# Editing an antibody Fv against flagellar protein FlgN

The target was flagellar protein FlgN from Methylococcaceae.

Target sequence: MAEHAIGETFRQMLQGLGALEQALTAESEALAAALSDPEAIALATQRKQALVMEINGLVQSVDRQLAEQGLATGRAGVESWLAGLPADHDLRNLWQAILDLGHRCKQMNEANGLQIGLLSRRTKDALKILLGGDSISDTYGPDGGGRIASSSRTFYTA

Starting Fv, with heavy chain (HC) and light chain (LC) each numbered sequentially: VH: QVQLKESGPGLVAPSQSLSITCTVSGFSLSYAEINWVRQPPEKGLEWLGMIITKTFTSYNSALKSRLSITKDNSKSQVFLKMNSLQTDDTARYYCAMDSQKTGTLYWGQGTLVTVSA VL: NIMMTQSPSSLAVSAGEKVTMSCKSSQSLFSSTRGKNNLAWYQQKPGQSPKLLIYWASTRDSGVPDRFTGSGSGTDFTLTINSVQTEDLAVYYCHQSLDLMTFGGGTKLEIK

Computed backbone of the complex, before any changes:
């Protein structure tokens, strides 16, 4: 049934977002502990980027499953699909947990981006080398704001 | 290393309630899926229910009215409560963490619960 | 619920023989998210917790001997032991976690 396939994807999304929250916490701690440790920052950022890619793949899987049912994609499509379920269905609670955790991750990433924008030029240059050139610019825009959304604009945080 | 350990009462009288604690280590409990499974002597494995968040649980429909699963993330503990025990509830009770990435289980050692007058 | 049916319920063979056991599900276990079948095989020796052998229908877990082979897709799955050893005496369970979690009834393997 399509219900259990989307439910499986939702469980994977929640666990992926939990891991992302942990990576964002590690990044925040590395930024606060000592601004001279670019290797610790880079390690946490690399883990974060890998998890964002994994979560985007899960979003694409949900969108594909919605399209196969003739529904809109994205958050509106998910919520239309959920509306067809019984009002007390467990998947509604799971979806709300996904939205809440996604919002927290977005806020954490934005906060970490601001902290990266405050780093010295020397530390930013070291991070560019450790992260492979353009990665820090792509992850955290020129103003240091969070860029999880640029690679996860399809994630349902609106 | 992922580890789970069950702690239960051993012997319980009929009509009483069962309480088992699963203590975990080697992973964060906050969004992990923890399942409860029991195995009567010389019989198969029966899924009882699971918890992912404090507000997301699911139960075996045949047992739902007697089961409650809760957790305390700060203590890394998950709790199983089962009411109105009968002798056919005698089993080894396991907690297991489901790796959602592979759909596989990390098992505890299990704890034997005997329901007898 | 996804029903899981194992057959046979028990069997006995001599060491060195090939054993095949079946697991059938009431619904497809294919996960479009992973591109794999959500089907695992567990070995449970007397007095022990279940031990993972195979996941994703055909992937052996680390340290599992080559004689254990999983196959199948959709609703029909097979565990094969190509040359049974005496230590393979156990009950074998199939398991799905695509929708909640269910186990097959088990196949008891005895060595003559």
């Amino acid at each position: 049934m399509a219900e259990h396939a989307i439910g499986e994807t939702f469980r994977q999304m929640l666990q992926g977002l939990g891991a992302l929250e942990q990576a964002l916490t590690a990044e925040s701690e590395a930024l606060a502990a000592a601004l001279s440790d670019p290797e610790a920052i880079a390690l946490a950022t690399q883990r974060k980027q890998a998890l964002v890619m994994e979560i985007n793949g899960l979003v694409q899987s949900v969108d594909r499953q919605l399209a196969e049912q003739g529904l809109a994609t994205g958050r509106a499509g998910v919520e239309s699909w959920l509306a067809g379920l019984p009002a007390d269905h467990d998947l509604r609670n799971l979806w709300q947990a996904i939205l809440d955790l996604g919002h927290r991750c977005k806020q954490m990433n934005e906060a970490n981006g601001l902290q990266i924008g405050l780093l010295s030029r020397r530390t930013k240059d070291a991070l560019k080398i450790l992260l492979g050139g353009d990665s820090i610019s792509d992850t955290y825009g020129p103003d240091g704001g969070g860029r999880i959304a640029s690679s996860s604009r399809t994630f349902y945080t609106a | 290393q992922v580890q789970l350990k069950e702690s239960g009462p051993g012997l319980v009288a009929p009509s009483q309630s069962l309480s088992i604690t699963c203590t975990v280590s080697g992973f964060s409990l906050s969004y992990a899926e923890i399942n409860w499974v029991r195995q009567p002597p010389e019989k198969g494995l029966e899924w009882l229910g699971m918890i992912i968040t404090k507000t997301f649980t699911s139960y075996n429909s045949a047992l739902k009215s007697r089961l409650s699963i809760t957790k305390d993330n700060s203590k890394s503990q998950v709790f199983l409560k089962m009411n109105s025990l009968q002798t056919d509830d005698t089993a080894r009770y396991y907690c297991a963490m489901d790796s959602q990435k592979t759909g596989t289980l990390y098992w505890g050692q299990g704890t034997l619960v005997t329901v007898s007058a | 619920n996804i029903m899981m049916t194992q057959s046979p319920s028990s069997l006995a063979v001599s060491a060195g023989e090939k054993v095949t056991m079946s697991c059938k599900s009431s619904q497809s276990l294919f996960s479009s998210t992973r591109g794999k079948n959500n089907l695992a095989w567990y070995q449970q020796k007397p007095g022990q917790s279940p031990k993972l052998l195979i996941y994703w229908a055909s992937t052996r877990d680390s340290g599992v001997p080559d004689r254990f082979t999983g196959s199948g897709s959709g609703t029909d799955f097979t565990l094969t032991i190509n040359s049974v050893q005496t230590e393979d005496l156990a009950v074998y369970y199939c398991h799905q976690s695509l929708d909640l979690m269910t186990f097959g009834g088990g196949t008891k393997l005895e060595i003559k």

All structures and outcomes were computed rather than measured, with each effect inferred by comparing predicted interfaces.

## HC Phe56Pro and LC Ser97Gly

In the starting design, the first baseline, HC Phe56 rested against target Asp90 and Leu94, and LC Ser97 made a backbone hydrogen bond to target Arg11. The prediction was that HC Phe56Pro with LC Ser97Gly greatly weakened binding.

The variant had no reliably modelled pose. Proline removed an aromatic surface and glycine may have loosened a loop, but their effects could not be separated.

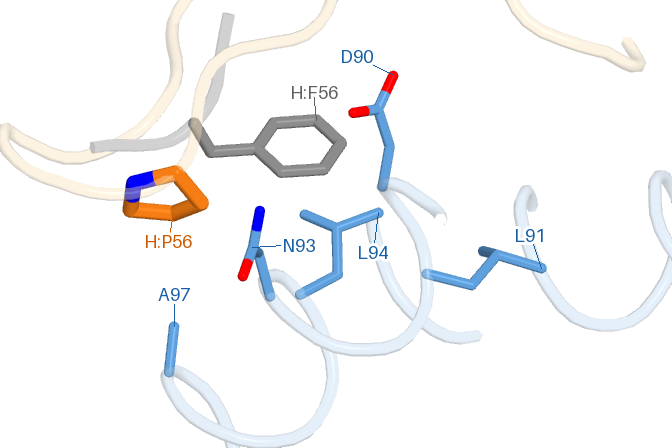
HC Phe56Pro near target Asp90, Asn93 and Leu94, with the old side chain gray, the new one orange and target residues blue. Each close-up shows one of several predicted models, with close polar atoms joined by dashes; some don't hold up in repeat predictions, and the text doesn't count them.

## HC Ser28Arg

HC Ser28, in CDR-H1, hydrogen-bonded to target Gln22. Once arginine took its place, predicted affinity was lower than the baseline's.

Arginine still lay against target Gln22, but without the hydrogen bond. A short hydroxyl side chain probably met that amide better than a long, flexible one.

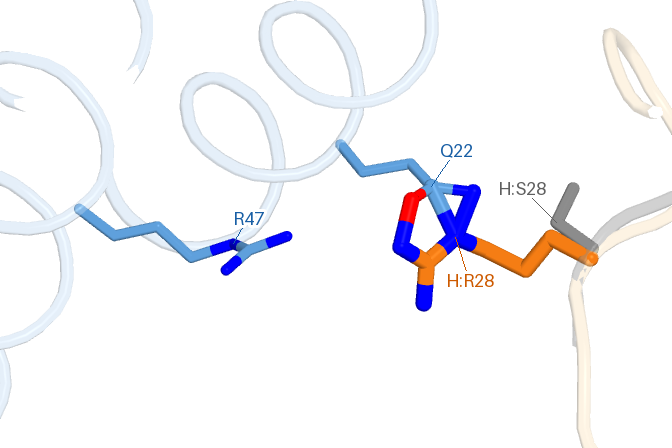
HC Ser28Arg with target Gln22 and Arg47.

## LC Ser31Ala

LC Ser31, in CDR-L1, formed a hydrogen bond with target Glu8. When the binder carried alanine there, its predicted affinity fell sharply.

No dependable complex emerged. Because the edit removed only a hydroxyl group, the bond to the glutamate appeared to be an important anchor.

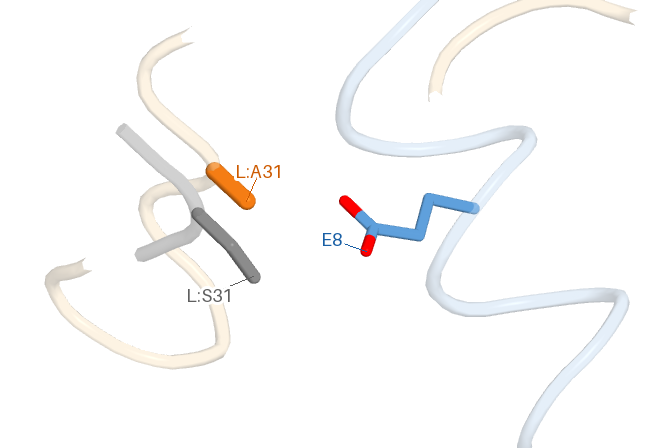
LC Ser31Ala beside target Glu8.

## HC Glu33Ser

HC Glu33, in CDR-H1, formed a salt bridge with target Arg11. The prediction for HC Glu33Ser: a far worse binder.

The variant could not be placed on the target with confidence. Serine, neutral and short, presumably had neither the charge nor the reach to hold the arginine.

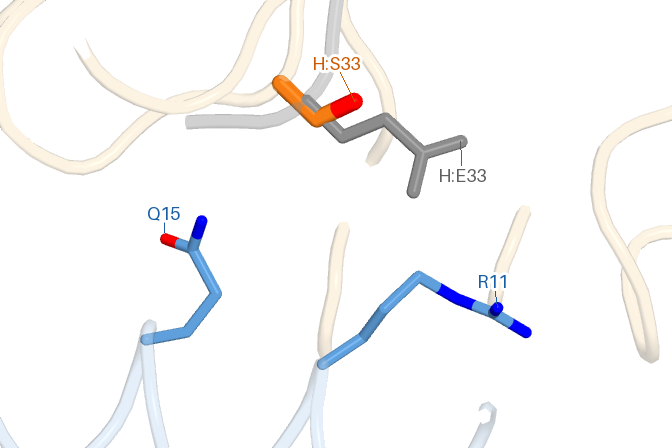
HC Glu33Ser with target Arg11 and Gln15.

## HC Gln100Asp and LC Thr33His

HC Gln100, in CDR-H3, hydrogen-bonded to target Arg11 and lay against it and Gln15, while LC Thr33, in CDR-L1, hydrogen-bonded to target Thr9 and Ser61. For the binder carrying HC Gln100Asp and LC Thr33His, modelled association was strongly disfavored relative to the baseline.

The pose was too uncertain to reveal new contacts. Histidine's ring may have crowded the target helices, or aspartate's charge may have been poorly accommodated; neither edit was tried alone.

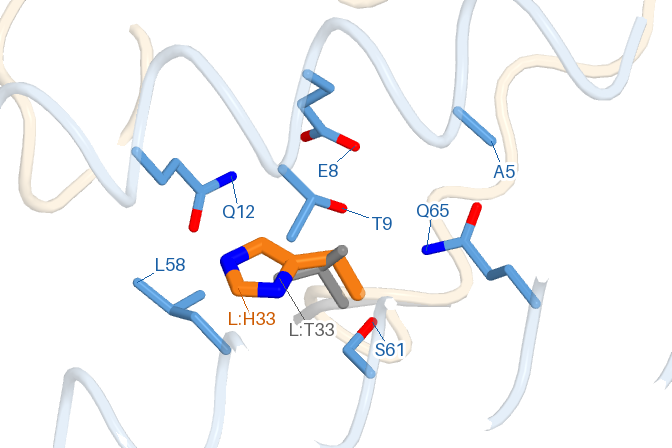
LC Thr33His laid onto the earlier design's pose, near target Thr9, Gln12 and Ser61.

## LC Thr33Ser

This edit removed a methyl group from LC Thr33, the hydrogen-bond partner of target Thr9 and Ser61. The prediction was that LC Thr33Ser strengthened binding, and the variant became the baseline.

Serine sat against target Thr9 and hydrogen-bonded to target Gln12. Elsewhere, LC Asn38 gained a hydrogen bond to target Glu8, LC Ile2 met target His4, and HC Phe56 reached target Asn93. A smaller residue that kept its hydroxyl probably let the Fv settle more favorably.

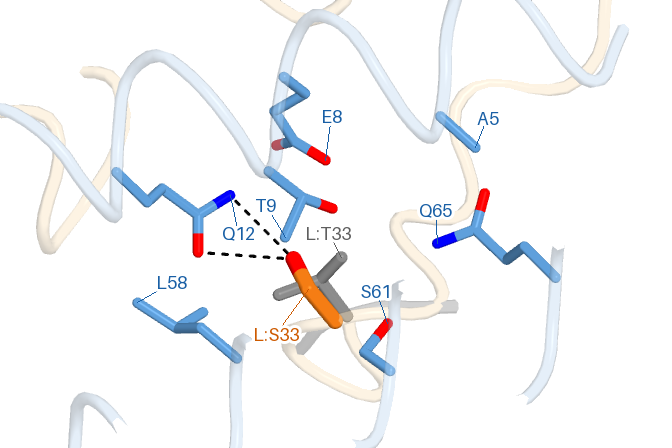
LC Thr33Ser among target Glu8, Thr9, Gln12 and Ser61.

## HC Thr55Leu and LC Asp99Thr

HC Thr55, in CDR-H2, only grazed target Asn93, whereas LC Asp99, in CDR-L3, lay against target His4 and hydrogen-bonded to it. Once HC Thr55Leu and LC Asp99Thr were in the sequence, predicted affinity was much lower.

No trustworthy pose remained. Losing the carboxylate beside the histidine was a plausible cause, although the bulkier leucine could also have been responsible.

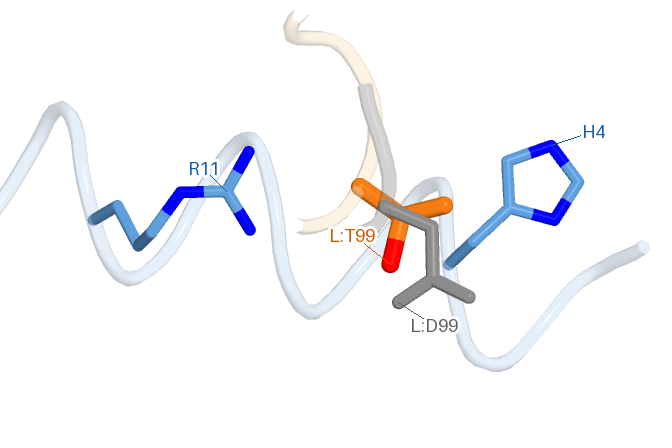
LC Asp99Thr with target His4 and Arg11.

## LC Ser32Thr

LC Ser32, in CDR-L1, made only glancing contact with target Ala5, Ser61 and Gln65. When the binder carried threonine there, its expected affinity fell.

Threonine brushed the same residues, so local contacts did not explain the result. HC Phe56 lost target Asn93 and LC Ile2 lost target His4, suggesting that the added methyl shifted how the Fv sat.

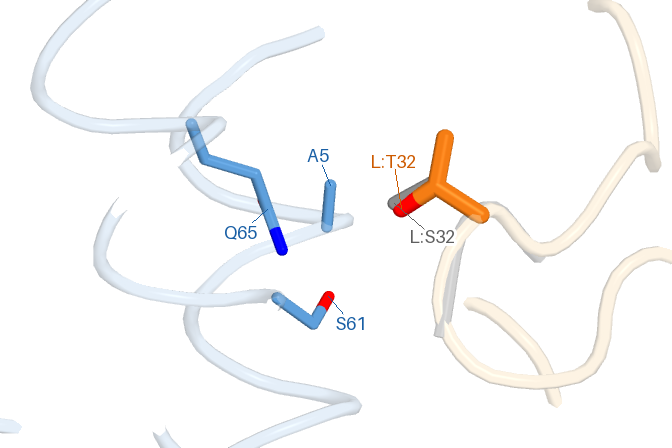
LC Ser32Thr near target Ala5, Ser61 and Gln65.

## LC Asn38Asp

LC Asn38, in CDR-L1, hydrogen-bonded to target Glu8. The computed outcome of LC Asn38Asp: a much poorer binder.

The modelled complex was unreliable. Aspartate resembles asparagine in shape, but it replaced a hydrogen-bond donor with a negative charge that probably repelled the glutamate.

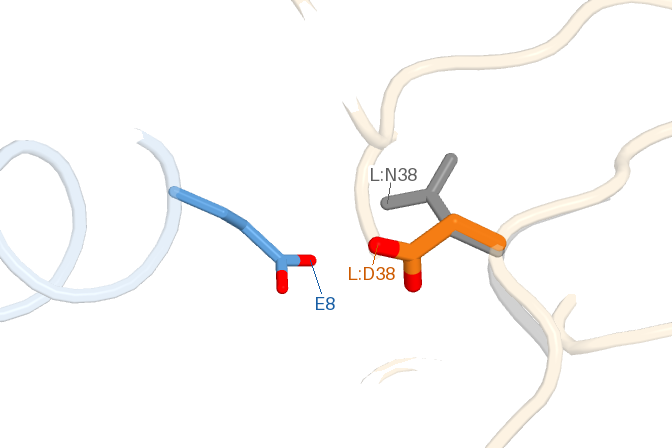
LC Asn38Asp laid onto the earlier design's pose, beside target Glu8.

## LC Arg34Lys

In the baseline, LC Arg34 of CDR-L1 only skimmed target Gln12. For the binder carrying LC Arg34Lys, predicted association was less favorable.

Lysine kept the charge and the faint contact, but LC Ile2 parted from target His4, and LC Asn38 lost its bond to target Glu8. Arginine's guanidinium group may have helped position the loop, though its direct contacts offered no explanation.

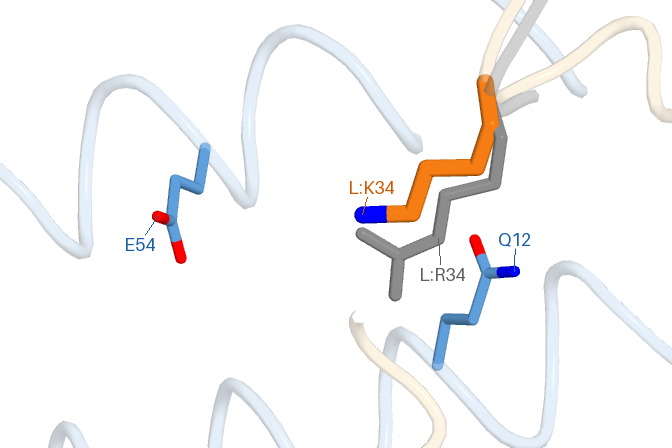
LC Arg34Lys with target Gln12 and Glu54.

## HC Tyr31Ser and HC Gln100Asn

HC Tyr31, in CDR-H1, covered target Leu14, Gly18 and Leu101 and hydrogen-bonded to target Arg104; HC Gln100 by now rested on target Gln15. The prediction was that HC Tyr31Ser with HC Gln100Asn strengthened binding, and both edits entered the baseline.

HC Ser31 touched target Ala19 and made a backbone hydrogen bond to target Gln15. HC Asn100 lay against that same glutamine, hydrogen-bonded to it, and added a backbone bond to target Gln12. HC Ser30 gained a bond to target Gln22, and HC Thr53 and Phe56 closed onto target Leu14, although HC Phe56 left target Asp90 and LC Ser33 lost its bond to target Gln12. The smaller side chains may have let the heavy-chain loops approach more closely, but the credit belonged to the pair.

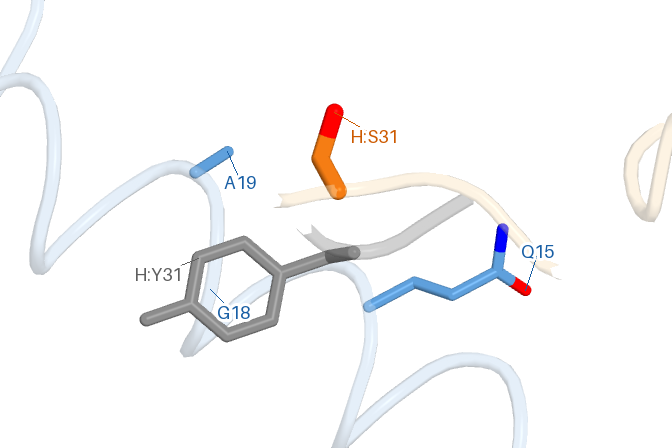
HC Tyr31Ser near target Gln15, Gly18 and Ala19, with the earlier binder laid onto the variant's pose.

## LC Asp99Lys

LC Asp99 still lay against target His4. Once lysine reversed the charge at this position, computed affinity was far lower.

No convincing pose was found. Together with the earlier variant containing LC Asp99Thr, this suggested that a short, acidic side chain suited the histidine's surroundings.

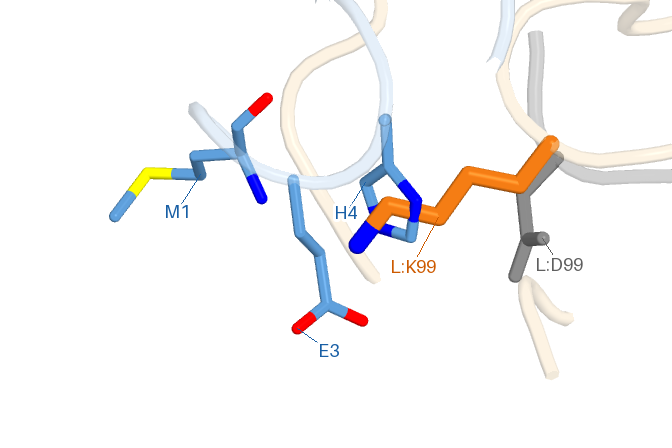
LC Asp99Lys laid onto the earlier design's pose, near target Met1, Glu3 and His4.

## HC Phe56Tyr

HC Phe56, in CDR-H2, nestled against target Leu14, Asn93 and Leu94. When the binder carried tyrosine there, its predicted affinity held roughly steady, and the baseline kept phenylalanine.

Tyrosine preserved those contacts, reached target Asp90 and Ala97, and hydrogen-bonded to the aspartate. However, HC Ser58 lost its own bond to that residue, HC Glu33 its salt bridge with target Arg11, and LC Asn38 its bond to target Glu8. Gains and losses apparently cancelled.

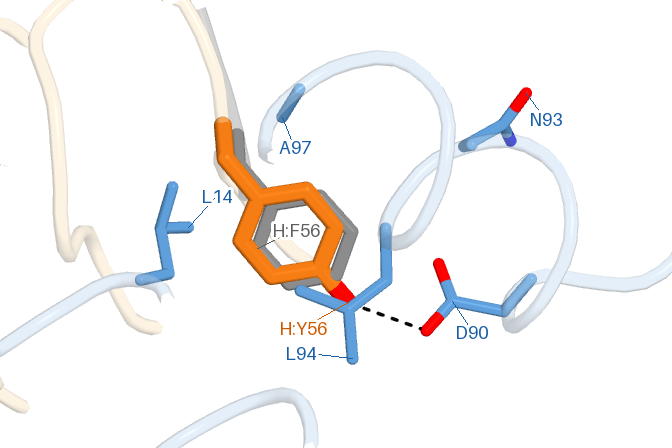
HC Phe56Tyr among target Leu14, Asp90, Asn93, Leu94 and Ala97.

## HC Thr53Val

HC Thr53, in CDR-H2, leaned on target Leu14. The prediction for HC Thr53Val: a better binder, which became the baseline.

Valine kept that contact, while HC Ser31 gained target Gly18 and HC Phe56 regained target Asp90. Exchanging a hydroxyl for a methyl preserved the branched shape and probably gave the nonpolar leucine a better-matched neighbor.

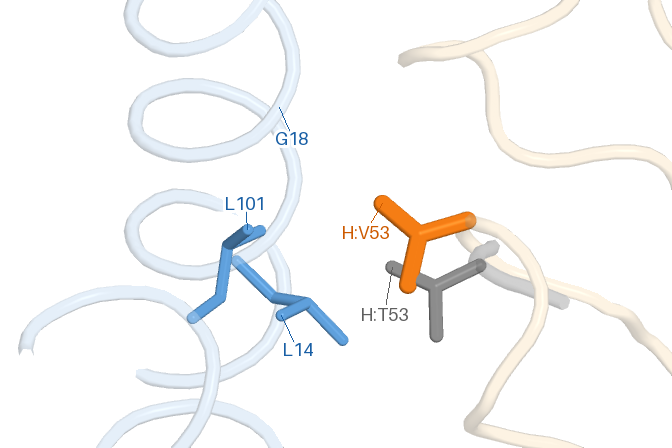
HC Thr53Val with target Leu14, Gly18 and Leu101.

## The resulting design and the target's preferences

The best design carried LC Thr33Ser, HC Tyr31Ser, HC Gln100Asn and HC Thr53Val. It was predicted to bind far better than the starting Fv, with a confidently modelled interface.

Final sequence: VH: QVQLKESGPGLVAPSQSLSITCTVSGFSLSSAEINWVRQPPEKGLEWLGMIIVKTFTSYNSALKSRLSITKDNSKSQVFLKMNSLQTDDTARYYCAMDSNKTGTLYWGQGTLVTVSA VL: NIMMTQSPSSLAVSAGEKVTMSCKSSQSLFSSSRGKNNLAWYQQKPGQSPKLLIYWASTRDSGVPDRFTGSGSGTDFTLTINSVQTEDLAVYYCHQSLDLMTFGGGTKLEIK

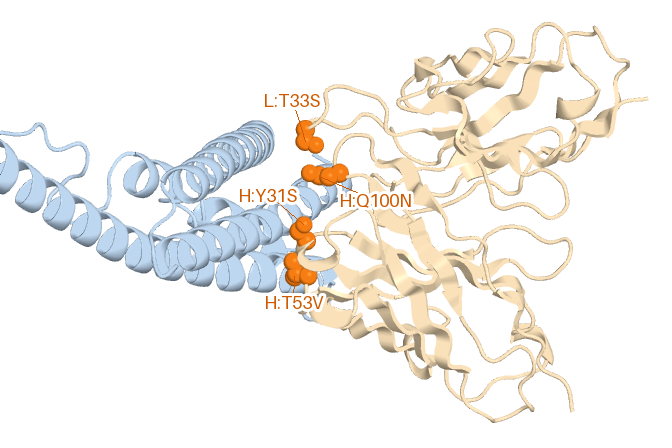
The final complex, with the target pale blue, the binder pale orange and side chains that differ from the start as orange spheres.

The predictions favored complementary partners for two charged target residues. Target Glu8 took hydrogen bonds from LC Ser31, Ser33 and Asn38 and a salt bridge from LC Arg34. Target Arg11 paired with the acidic HC Glu33 and Asp98, lay against HC Met50 and Ile52, and made backbone hydrogen bonds with LC Ser97 and Leu98.

Around target Leu14, they favored the nonpolar HC Ile52 and Val53 and an aromatic ring at HC position 56. Small polar residues suited the target stretch from Gln15 to Gln22: serine at HC positions 28 and 30, and HC Ser31 and Asn100 as a pair. Beside target His4, they favored aspartate at LC position 99.

The predictions disfavored removing a donor or adding an acid beside target Glu8, losing the carboxylate of HC Glu33, placing long cations at HC position 28 or LC position 99, and even the conservative edits LC Ser32Thr and LC Arg34Lys.